Q: The target is an Hpt domain-containing protein from unclassified Lachnospiraceae, with this sequence: MDLQTKMRLERLGMDVPSTLARFLDNEKMLIKFLKKFEADDNMVKLTAAIKGGDVKTAFEAAHVLKGISANLSLGNLNTLISEQTELLRKEHLTQAGKMLPEVQEAYDEAKQIISILKV

The starting nanobody, numbered sequentially, is: QVQLVESGGGLVQAEGSLRLSCLVSGDVPFFFLLGWYRQAPGKQREFVARINSRGNINYADSVRGRFTISKDNSKKTLYLQMGSLQPEDTAVYYCRLVWRGPYWGQGTQVTVSS

Folding the sequences together gives this model.
Amino acid sequence: MDLQTKMRLERLGMDVPSTLARFLDNEKMLIKFLKKFEADDNMVKLTAAIKGGDVKTAFEAAHVLKGISANLSLGNLNTLISEQTELLRKEHLTQAGKMLPEVQEAYDEAKQIISILKV
Amino acid sequence: QVQLVESGGGLVQAEGSLRLSCLVSGDVPFFFLLGWYRQAPGKQREFVARINSRGNINYADSVRGRFTISKDNSKKTLYLQMGSLQPEDTAVYYCRLVWRGPYWGQGTQVTVSS
């Protein structure tokens, strides 16, 4: 993995050596799985559910993003979405809503960096 | 090991100023998100200000125009310049870092007397 790609992934909070090990040191496989994230729509679902007062739907979308971000080692997004998921599990909708700007920033940064990775 | 240490809190009269500092120590190659939060007696912890890795800054409406957040990457330090302080600004102020996890400081007390 070249230095530029490693630095880009590190900006997302990824521990690149340990993540590559989980992907059998296969950089192309890791990038292929990251590229699947580009099709994610759970951030849109999460935002709409919180604004609509639908705590159950918000929790389900947040929980999916938590799983995806953990599996892809998106450590910054995973940190924020994990906290938001727990607020939603406790039905603390207002507090979870206050986190949306931070969660959106981490999500958008992940999408942006992943979009420029080459397979 | 990552640690955040706040300093600069204290007692100040209304309309006064204080500058808070937060020193980030440990192996942190990149500051994804740095911010200040505060917790007044009997209230929930609330957002004050944040600065992201791109330098974009956001403030809570209650402090906009009075507080200024900044950072010095070479000193690994986050700052909060607080001006026009009011008794309602009395709180414990916390530094927060997001990088592969949340990190919080221990907090520094700010007390604004009338």
């Amino acid at each position: 993995m070249d230095l530029q790609t490693k630095m880009r992934l590190e900006r997302l909070g990824m521990d690149v050596p340990s993540t590559l090990a989980r992907f059998l040191d296969n950089e192309k496989m890791l990038i292929k799985f990251l590229k699947k994230f580009e099709a994610d729509d759970n951030m849109v679902k999460l935002t709409a559910a919180i604004k609509g007062g639908d705590v159950k739907t918000a929790f389900e979308a947040a929980h999916v993003l938590k799983g995806i971000s953990a599996n892809l080692s998106l450590g910054n997004l995973n940190t924020l979405i994990s906290e938001q998921t727990e607020l939603l599990r406790k039905e603390h909708l207002t507090q979870a809503g206050k986190m949306l700007p931070e969660v959106q920033e981490a999500y958008d940064e992940a999408k942006q960096i992943i979009s420029i990775l080459k397979v | 090991q990552v640690q955040l240490v706040e300093s600069g809190g204290g007692l100040v009269q209304a309309e006064g100023s204080l500058r808070l500092s937060c020193l980030v120590s440990g192996d942190v190659p990149f500051f994804f998100l740095l911010g200040w939060y505060r917790q007044a007696p009997g209230k929930q912890r609330e957002f004050v200000a944040r600065i992201n890795s791109r330098g974009n800054i956001n403030y809570a409406d209650s402090v906009r125009g009075r507080f200024t957040i900044s950072k010095d990457n070479s000193k690994k330090t986050l700052y909060l310049q607080m001006g026009s302080l009011q008794p309602e600004d009395t709180a414990v102020y916390y530094c927060r870092l997001v990088w592969r996890g949340p990190y919080w400081g221990q907090g520094t007390q700010v007390t604004v007397s009338s």

A: All structures and binding effects described here are computed by prediction, with none measured in a laboratory.

Q: What does R96F do in the binder's CDR3?

A: It is predicted to diminish binding. Arg96 forms salt bridges with the target's Glu83 and Glu102, whereas phenylalanine only grazes the target's Thr79. Nearby, the binder's Val98, Trp99 and Arg100 each give up some contact. An uncharged ring probably makes a poor partner for this acidic patch.

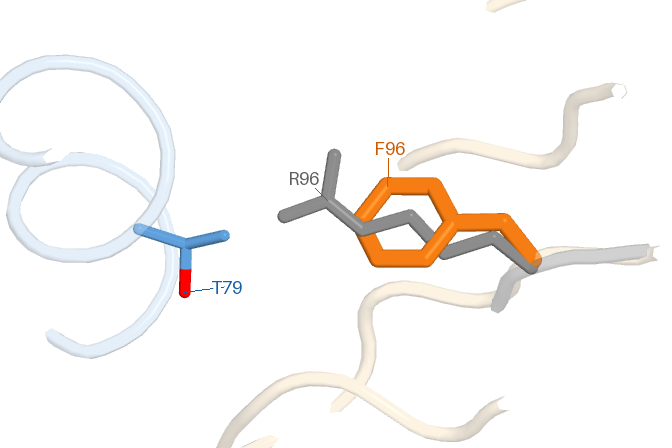
R96F near target Thr79, with the old binder laid onto the new pose and, as in all close-ups, the old side chain gray, the new one orange and target residues blue. Each close-up shows one of several predicted models, with close polar atoms joined by dashes; some don't hold up in repeat predictions, and the text doesn't count them.

Q: How does R100Y, also in CDR3, compare with the starting design?

A: It is a far poorer predicted binder. Arg100 lies against a target loop at Gly13 and Asp15 and hydrogen-bonds to the backbone of Gly13 and Met14, while its own backbone bonds to the target's Asn76. With tyrosine, the binder cannot be placed reliably. A rigid ring presumably cannot reproduce arginine's reach and hydrogen bonding.

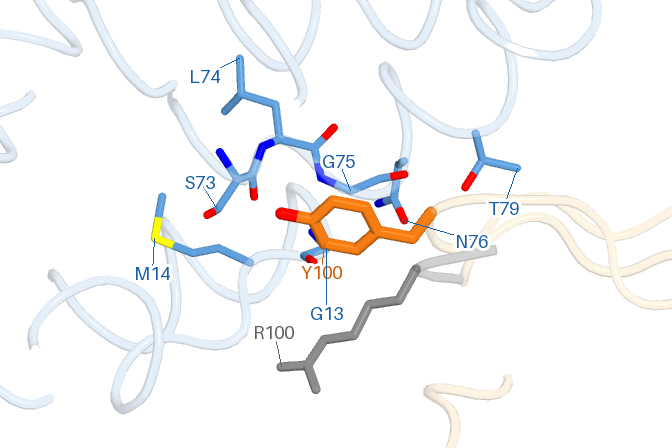
R100Y laid onto the earlier design's pose, near target Gly13, Met14, Gly75 and Asn76.

Q: What about R54P in CDR2?

A: This swap is predicted to diminish binding. Arg54 makes a salt bridge with the target's Glu109 and a hydrogen bond with Gln112. Proline can do neither and merely brushes the target's Glu105. Losing those polar links is the likely cost, though proline may also constrain the loop.

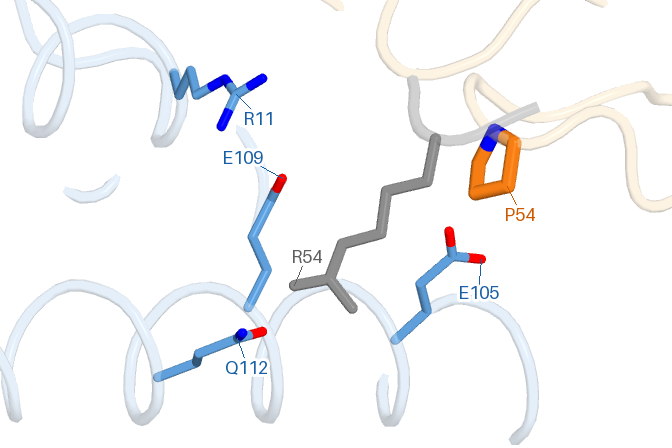
R54P with target Arg11, Glu105, Glu109 and Gln112.

Q: And S53T, next door?

A: The variant is a poorer predicted binder. Ser53 hardly meets the target's Arg11, while threonine gains a hydrogen bond to Glu109. However, the binder's Phe32 loses its packing against the target's Ala106, and Leu33 loses its contact with Glu102. The new bond seems not to repay that disturbance to CDR1.

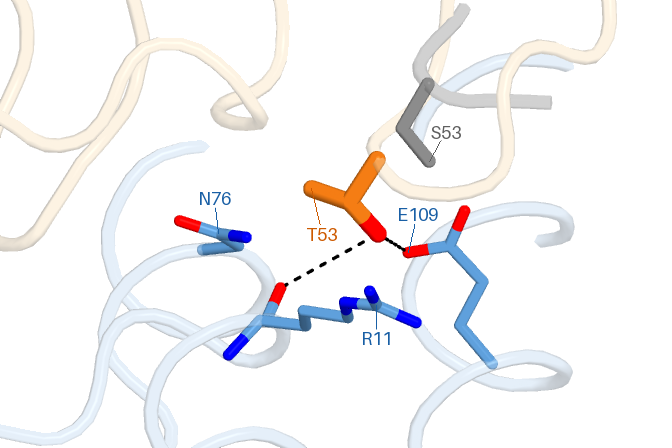
S53T with target Arg11, Asn76 and Glu109.

Q: What happens with R100S?

A: It is predicted to diminish binding sharply, and no dependable pose emerges. Serine can form hydrogen bonds, but is probably too short to reach the target's Gly13 and Met14 as arginine does. Since both a small side chain and a bulky one fare badly, the trouble appears to be the loss of arginine itself.

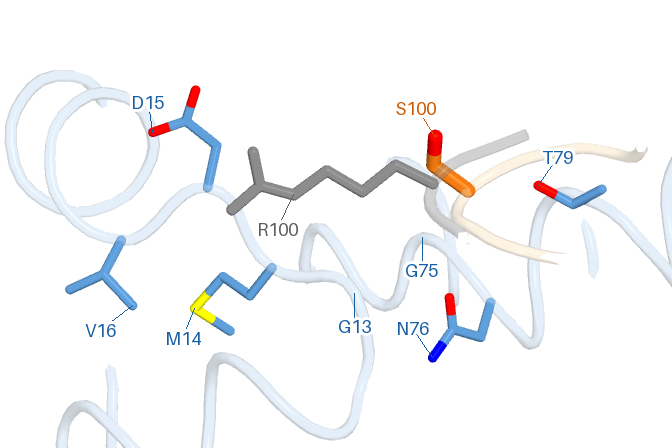
R100S laid onto the earlier design's pose, near target Gly13, Met14, Asp15 and Asn76.

Q: How does P102L in the binder's CDR3 fare?

A: It is a better predicted binder and becomes the current lead, so Leu102 carries forward. Proline and leucine both rest against the target's Thr79, and the binder's Arg96 actually loses its salt bridge to Glu83. The contacts therefore don't explain the gain. Leucine may fit the surface more comfortably or free the loop's backbone.

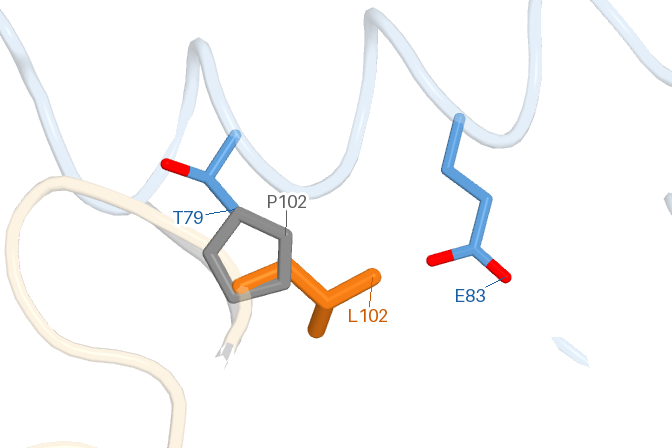
P102L with target Thr79 and Glu83.

Q: What does G101M do on that background?

A: Predicted binding is essentially unchanged, and the swap is not kept. Methionine preserves the hydrogen bond that Gly101 makes through its backbone to the target's Thr79. The binder's Ser53 gains a bond to Glu109, and Arg100 gains bonds to Gly13 and Thr79, without evident benefit. The position seems to have room for a side chain but little use for it.

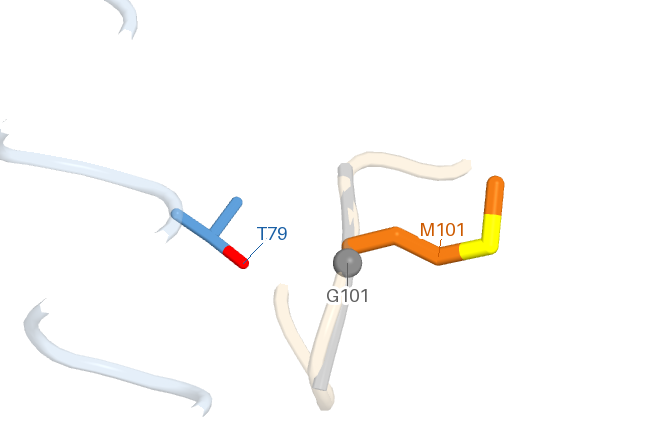
G101M with target Thr79.

Q: What is the effect of R96A?

A: It is predicted to diminish binding greatly. In the current lead, Arg96 still pairs with the target's Glu102. Alanine makes no lasting contact, and the binder shifts. Its Arg50 and Asn58 now engage Glu102, but Arg54, Val98 and Arg100 lose their links to the target's Gln112, Leu80 and Asn76, respectively. Together with R96F, this suggests that Arg96 helps set the pose through its charge and reach.

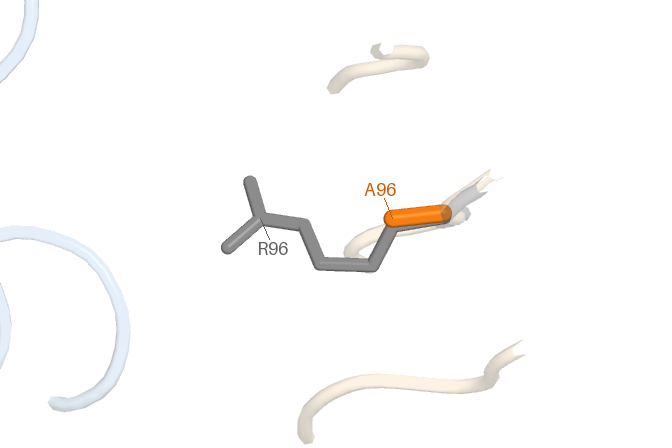
R96A, with the old binder laid onto the new pose and no target residue close enough to be drawn.

Q: How about R50K in CDR2?

A: It leaves predicted binding about level, so Arg50 stays. In the current lead, the arginine lies against the target's Glu102. Lysine forms a salt bridge with that glutamate, while the binder's Leu102 loses its packing with the target's Thr79. Either long, positive side chain appears to suit this acidic spot.

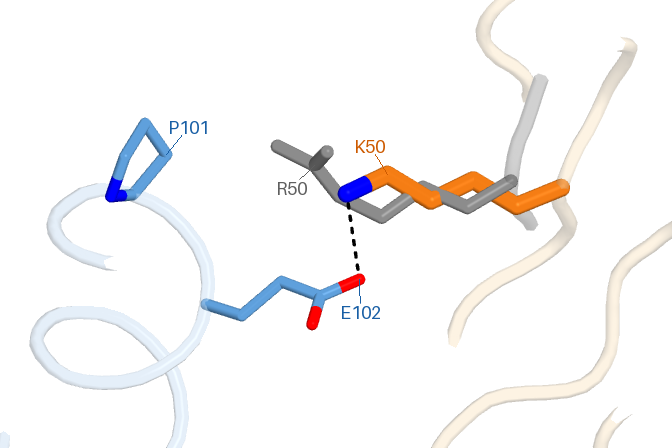
R50K with target Pro101 and Glu102.

Q: What does R100M give?

A: A much poorer predicted binder, with no trustworthy placement on the target. Methionine is long and flexible, but lacks the charged guanidinium tip with which arginine bonds to the backbone of the target's Met14, beside the acidic Asp15. Taken with tyrosine and serine, it suggests that this site needs length and a positive hydrogen-bond donor together.

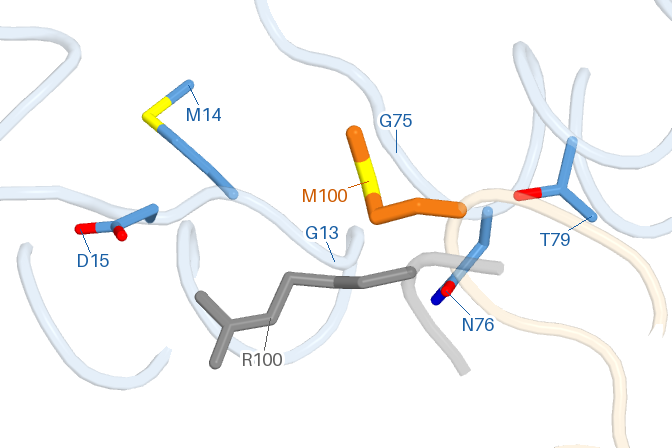
R100M laid onto the earlier design's pose, near target Gly13, Met14, Asp15 and Asn76.

Q: What comes of L33I in CDR1?

A: It is predicted to boost binding, and Ile33 joins Leu102 in the current lead. Both isomers sit against the target's Glu102, and the only new contact is between the binder's Arg100 and the target's Gly75. Isoleucine branches closer to the backbone, which might seat the binder more snugly, but the contacts give little explanation.

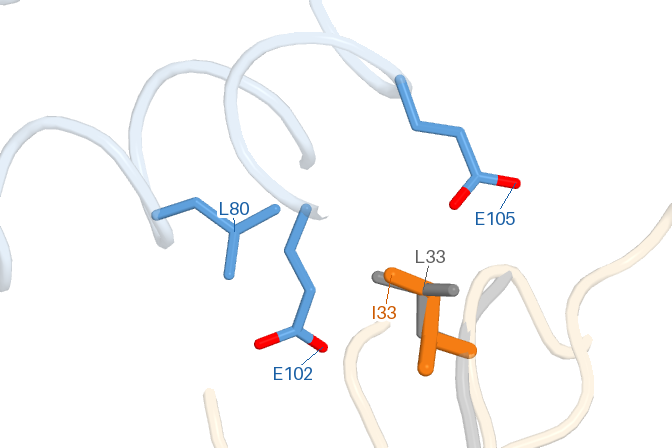
L33I with target Leu80, Glu102 and Glu105.

Q: And F32W, beside it?

A: That variant is a far poorer predicted binder. Phe32 nestles among the target's helical residues Asn76, Glu105, Ala106 and Glu109, but tryptophan keeps no consistent contact. The binder's Arg100 also leaves Gly75, although Val98 picks up Thr79. The larger double ring probably does not fit the space that phenylalanine fills.

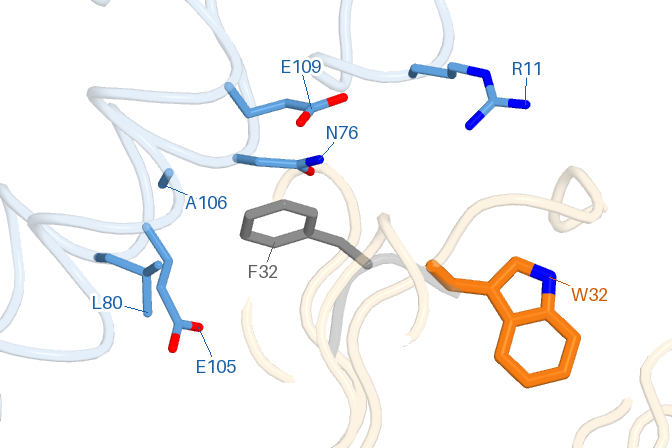
F32W with target Asn76, Glu105, Ala106 and Glu109.

Q: How does G101N compare with the current lead?

A: Predicted binding is about the same, and the swap is set aside. Glycine's backbone bond to the target's Thr79 gives way to a faint touch from asparagine. Meanwhile, the binder's Arg100 trades its contact with Gly75 for a hydrogen bond to the Gly13 backbone. Either these changes offset each other or the Thr79 bond matters little.

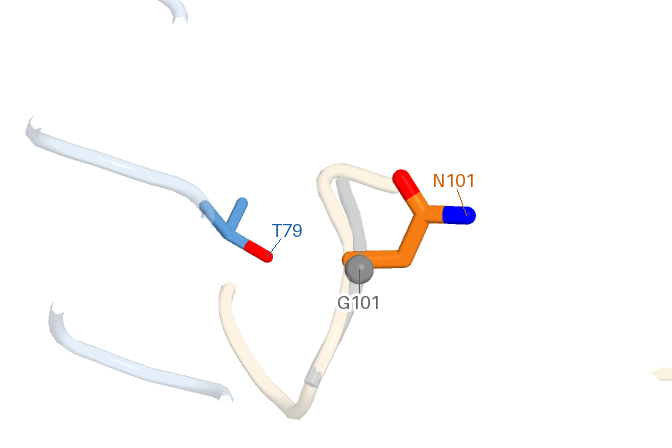
G101N with target Thr79.

Q: What does the R50H round show?

A: Histidine is predicted to diminish binding. Like arginine, it lies against the target's Glu102, but the binder's Trp99 loses contact with Glu10, and Arg100 with Gly75. Histidine is shorter and mostly uncharged at neutral pH. Given that lysine is tolerated, positive charge and reach seem to be what position 50 contributes.

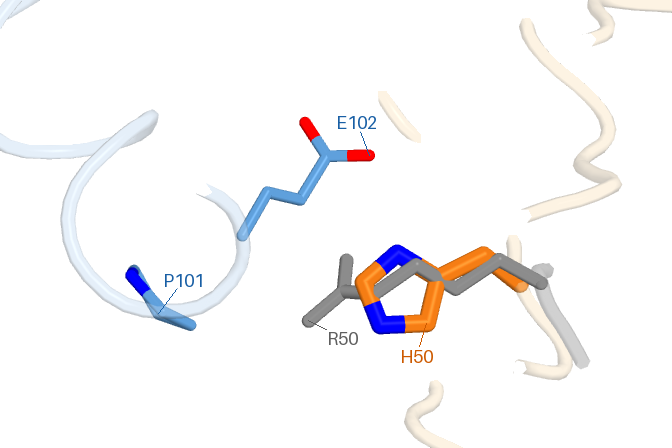
R50H with target Pro101 and Glu102.

Q: What about S53Q?

A: It makes no appreciable difference to predicted binding, so Ser53 remains. Where serine only skims the target's Arg11, glutamine hydrogen-bonds to Glu109. Threonine makes that bond too, in the starting design, but with losses in CDR1 that glutamine avoids. In neither case does the extra bond bring a net advantage.

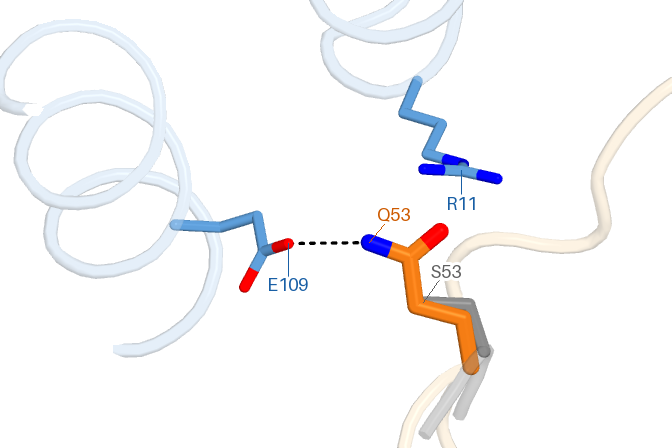
S53Q with target Arg11 and Glu109.

Q: How does F30K in CDR1 turn out?

A: It is predicted to diminish binding substantially. Phe30 lies against the target's Arg11, a pairing that suits an aromatic ring, whereas lysine brings a like charge and finds no stable contact. The binder's Phe31 takes over at Arg11, but Phe32 loses the target's Asn76, Glu105 and Ala106. New polar links from the binder's Arg50 and Ser53 apparently cannot make up for the displaced rings.

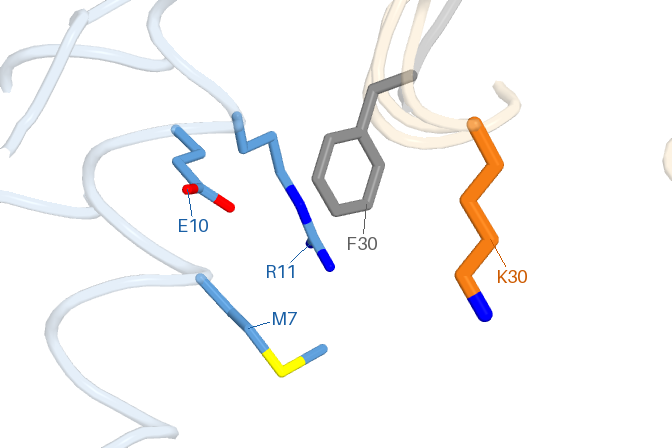
F30K with target Met7, Glu10 and Arg11.

Q: What happens with G101T?

A: Predicted binding holds about steady, and Gly101 is retained. As with asparagine, the backbone bond to the target's Thr79 fades to a slight touch, and the binder's Arg100 gains the Gly13 backbone while leaving Gly75. Methionine, asparagine and threonine are all tolerated, so side-chain identity seems to matter little here.

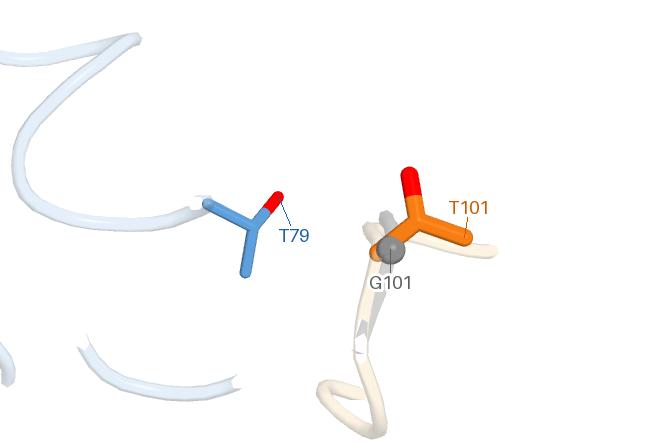
G101T with target Thr79.

Q: And what does L102K do?

A: It yields a much poorer predicted binder. In the current lead, Leu102 is only lightly in contact with the target's Thr79 and Glu83. Lysine presses against Thr79 and forms a salt bridge with Glu83. Across the interface, though, the binder's Phe32 and Asn52 lose their packing with Glu105, and Arg54 loses its salt bridge to Glu109. The new pairing may pull the binder away from more valuable contacts.

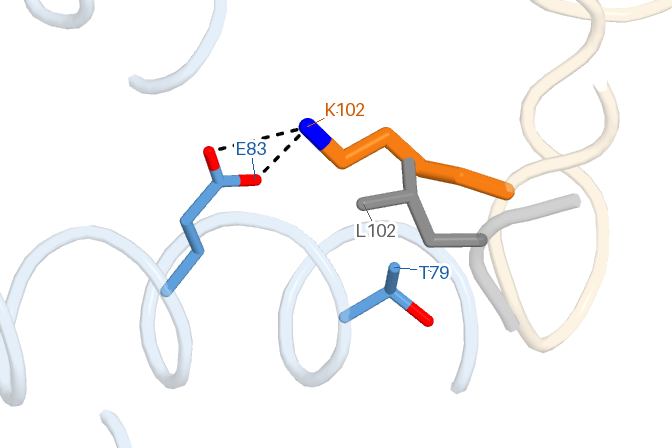
L102K with target Thr79 and Glu83.

Q: Which design is best overall?

A: The one carrying L33I+P102L. It is a far better predicted binder than the start, and its interface is modelled with confidence. Its sequence is: QVQLVESGGGLVQAEGSLRLSCLVSGDVPFFFILGWYRQAPGKQREFVARINSRGNINYADSVRGRFTISKDNSKKTLYLQMGSLQPEDTAVYYCRLVWRGLYWGQGTQVTVSS

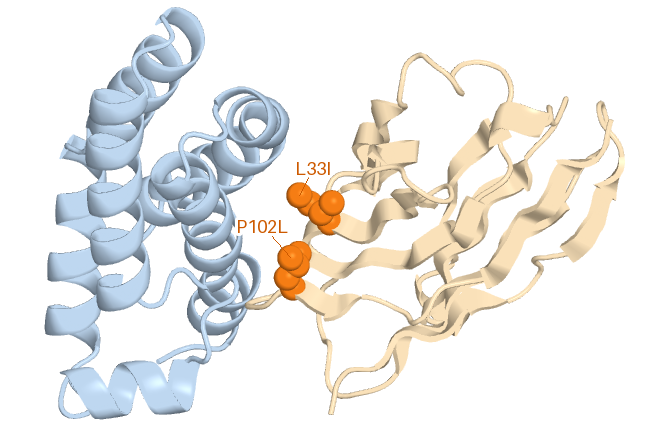
The whole final complex, with the target pale blue, the binder pale orange and the side chains that differ from the start shown as orange spheres.

Q: What does this target want from a binder?

A: The predictions favor long, positive side chains facing its acidic and backbone sites. The binder's Arg100 reaches the target loop from Gly13 to Asp15, Arg96 pairs with Glu102, and Arg54 engages Glu109 and Gln112. Every replacement tried at these positions lowers predicted binding. Position 50, also facing the target's Glu102, accepts arginine or lysine and does less well with histidine.

They also favor well-fitted rings in CDR1, with Phe30 against the target's Arg11 and Phe32 among Asn76, Glu105, Ala106 and Glu109. Isoleucine is preferred at binder position 33 and leucine at 102, for reasons the contacts leave unclear. The binder's Val98 and Trp99 add packing but are never varied, while position 101 is permissive and 53 accepts serine or glutamine.

The things to avoid, by these predictions, are lysine at binder position 30 or 102, tryptophan at 32 and threonine at 53. A new hydrogen bond or salt bridge can look attractive in isolation, yet come with a poorer predicted binder when established contacts elsewhere give way.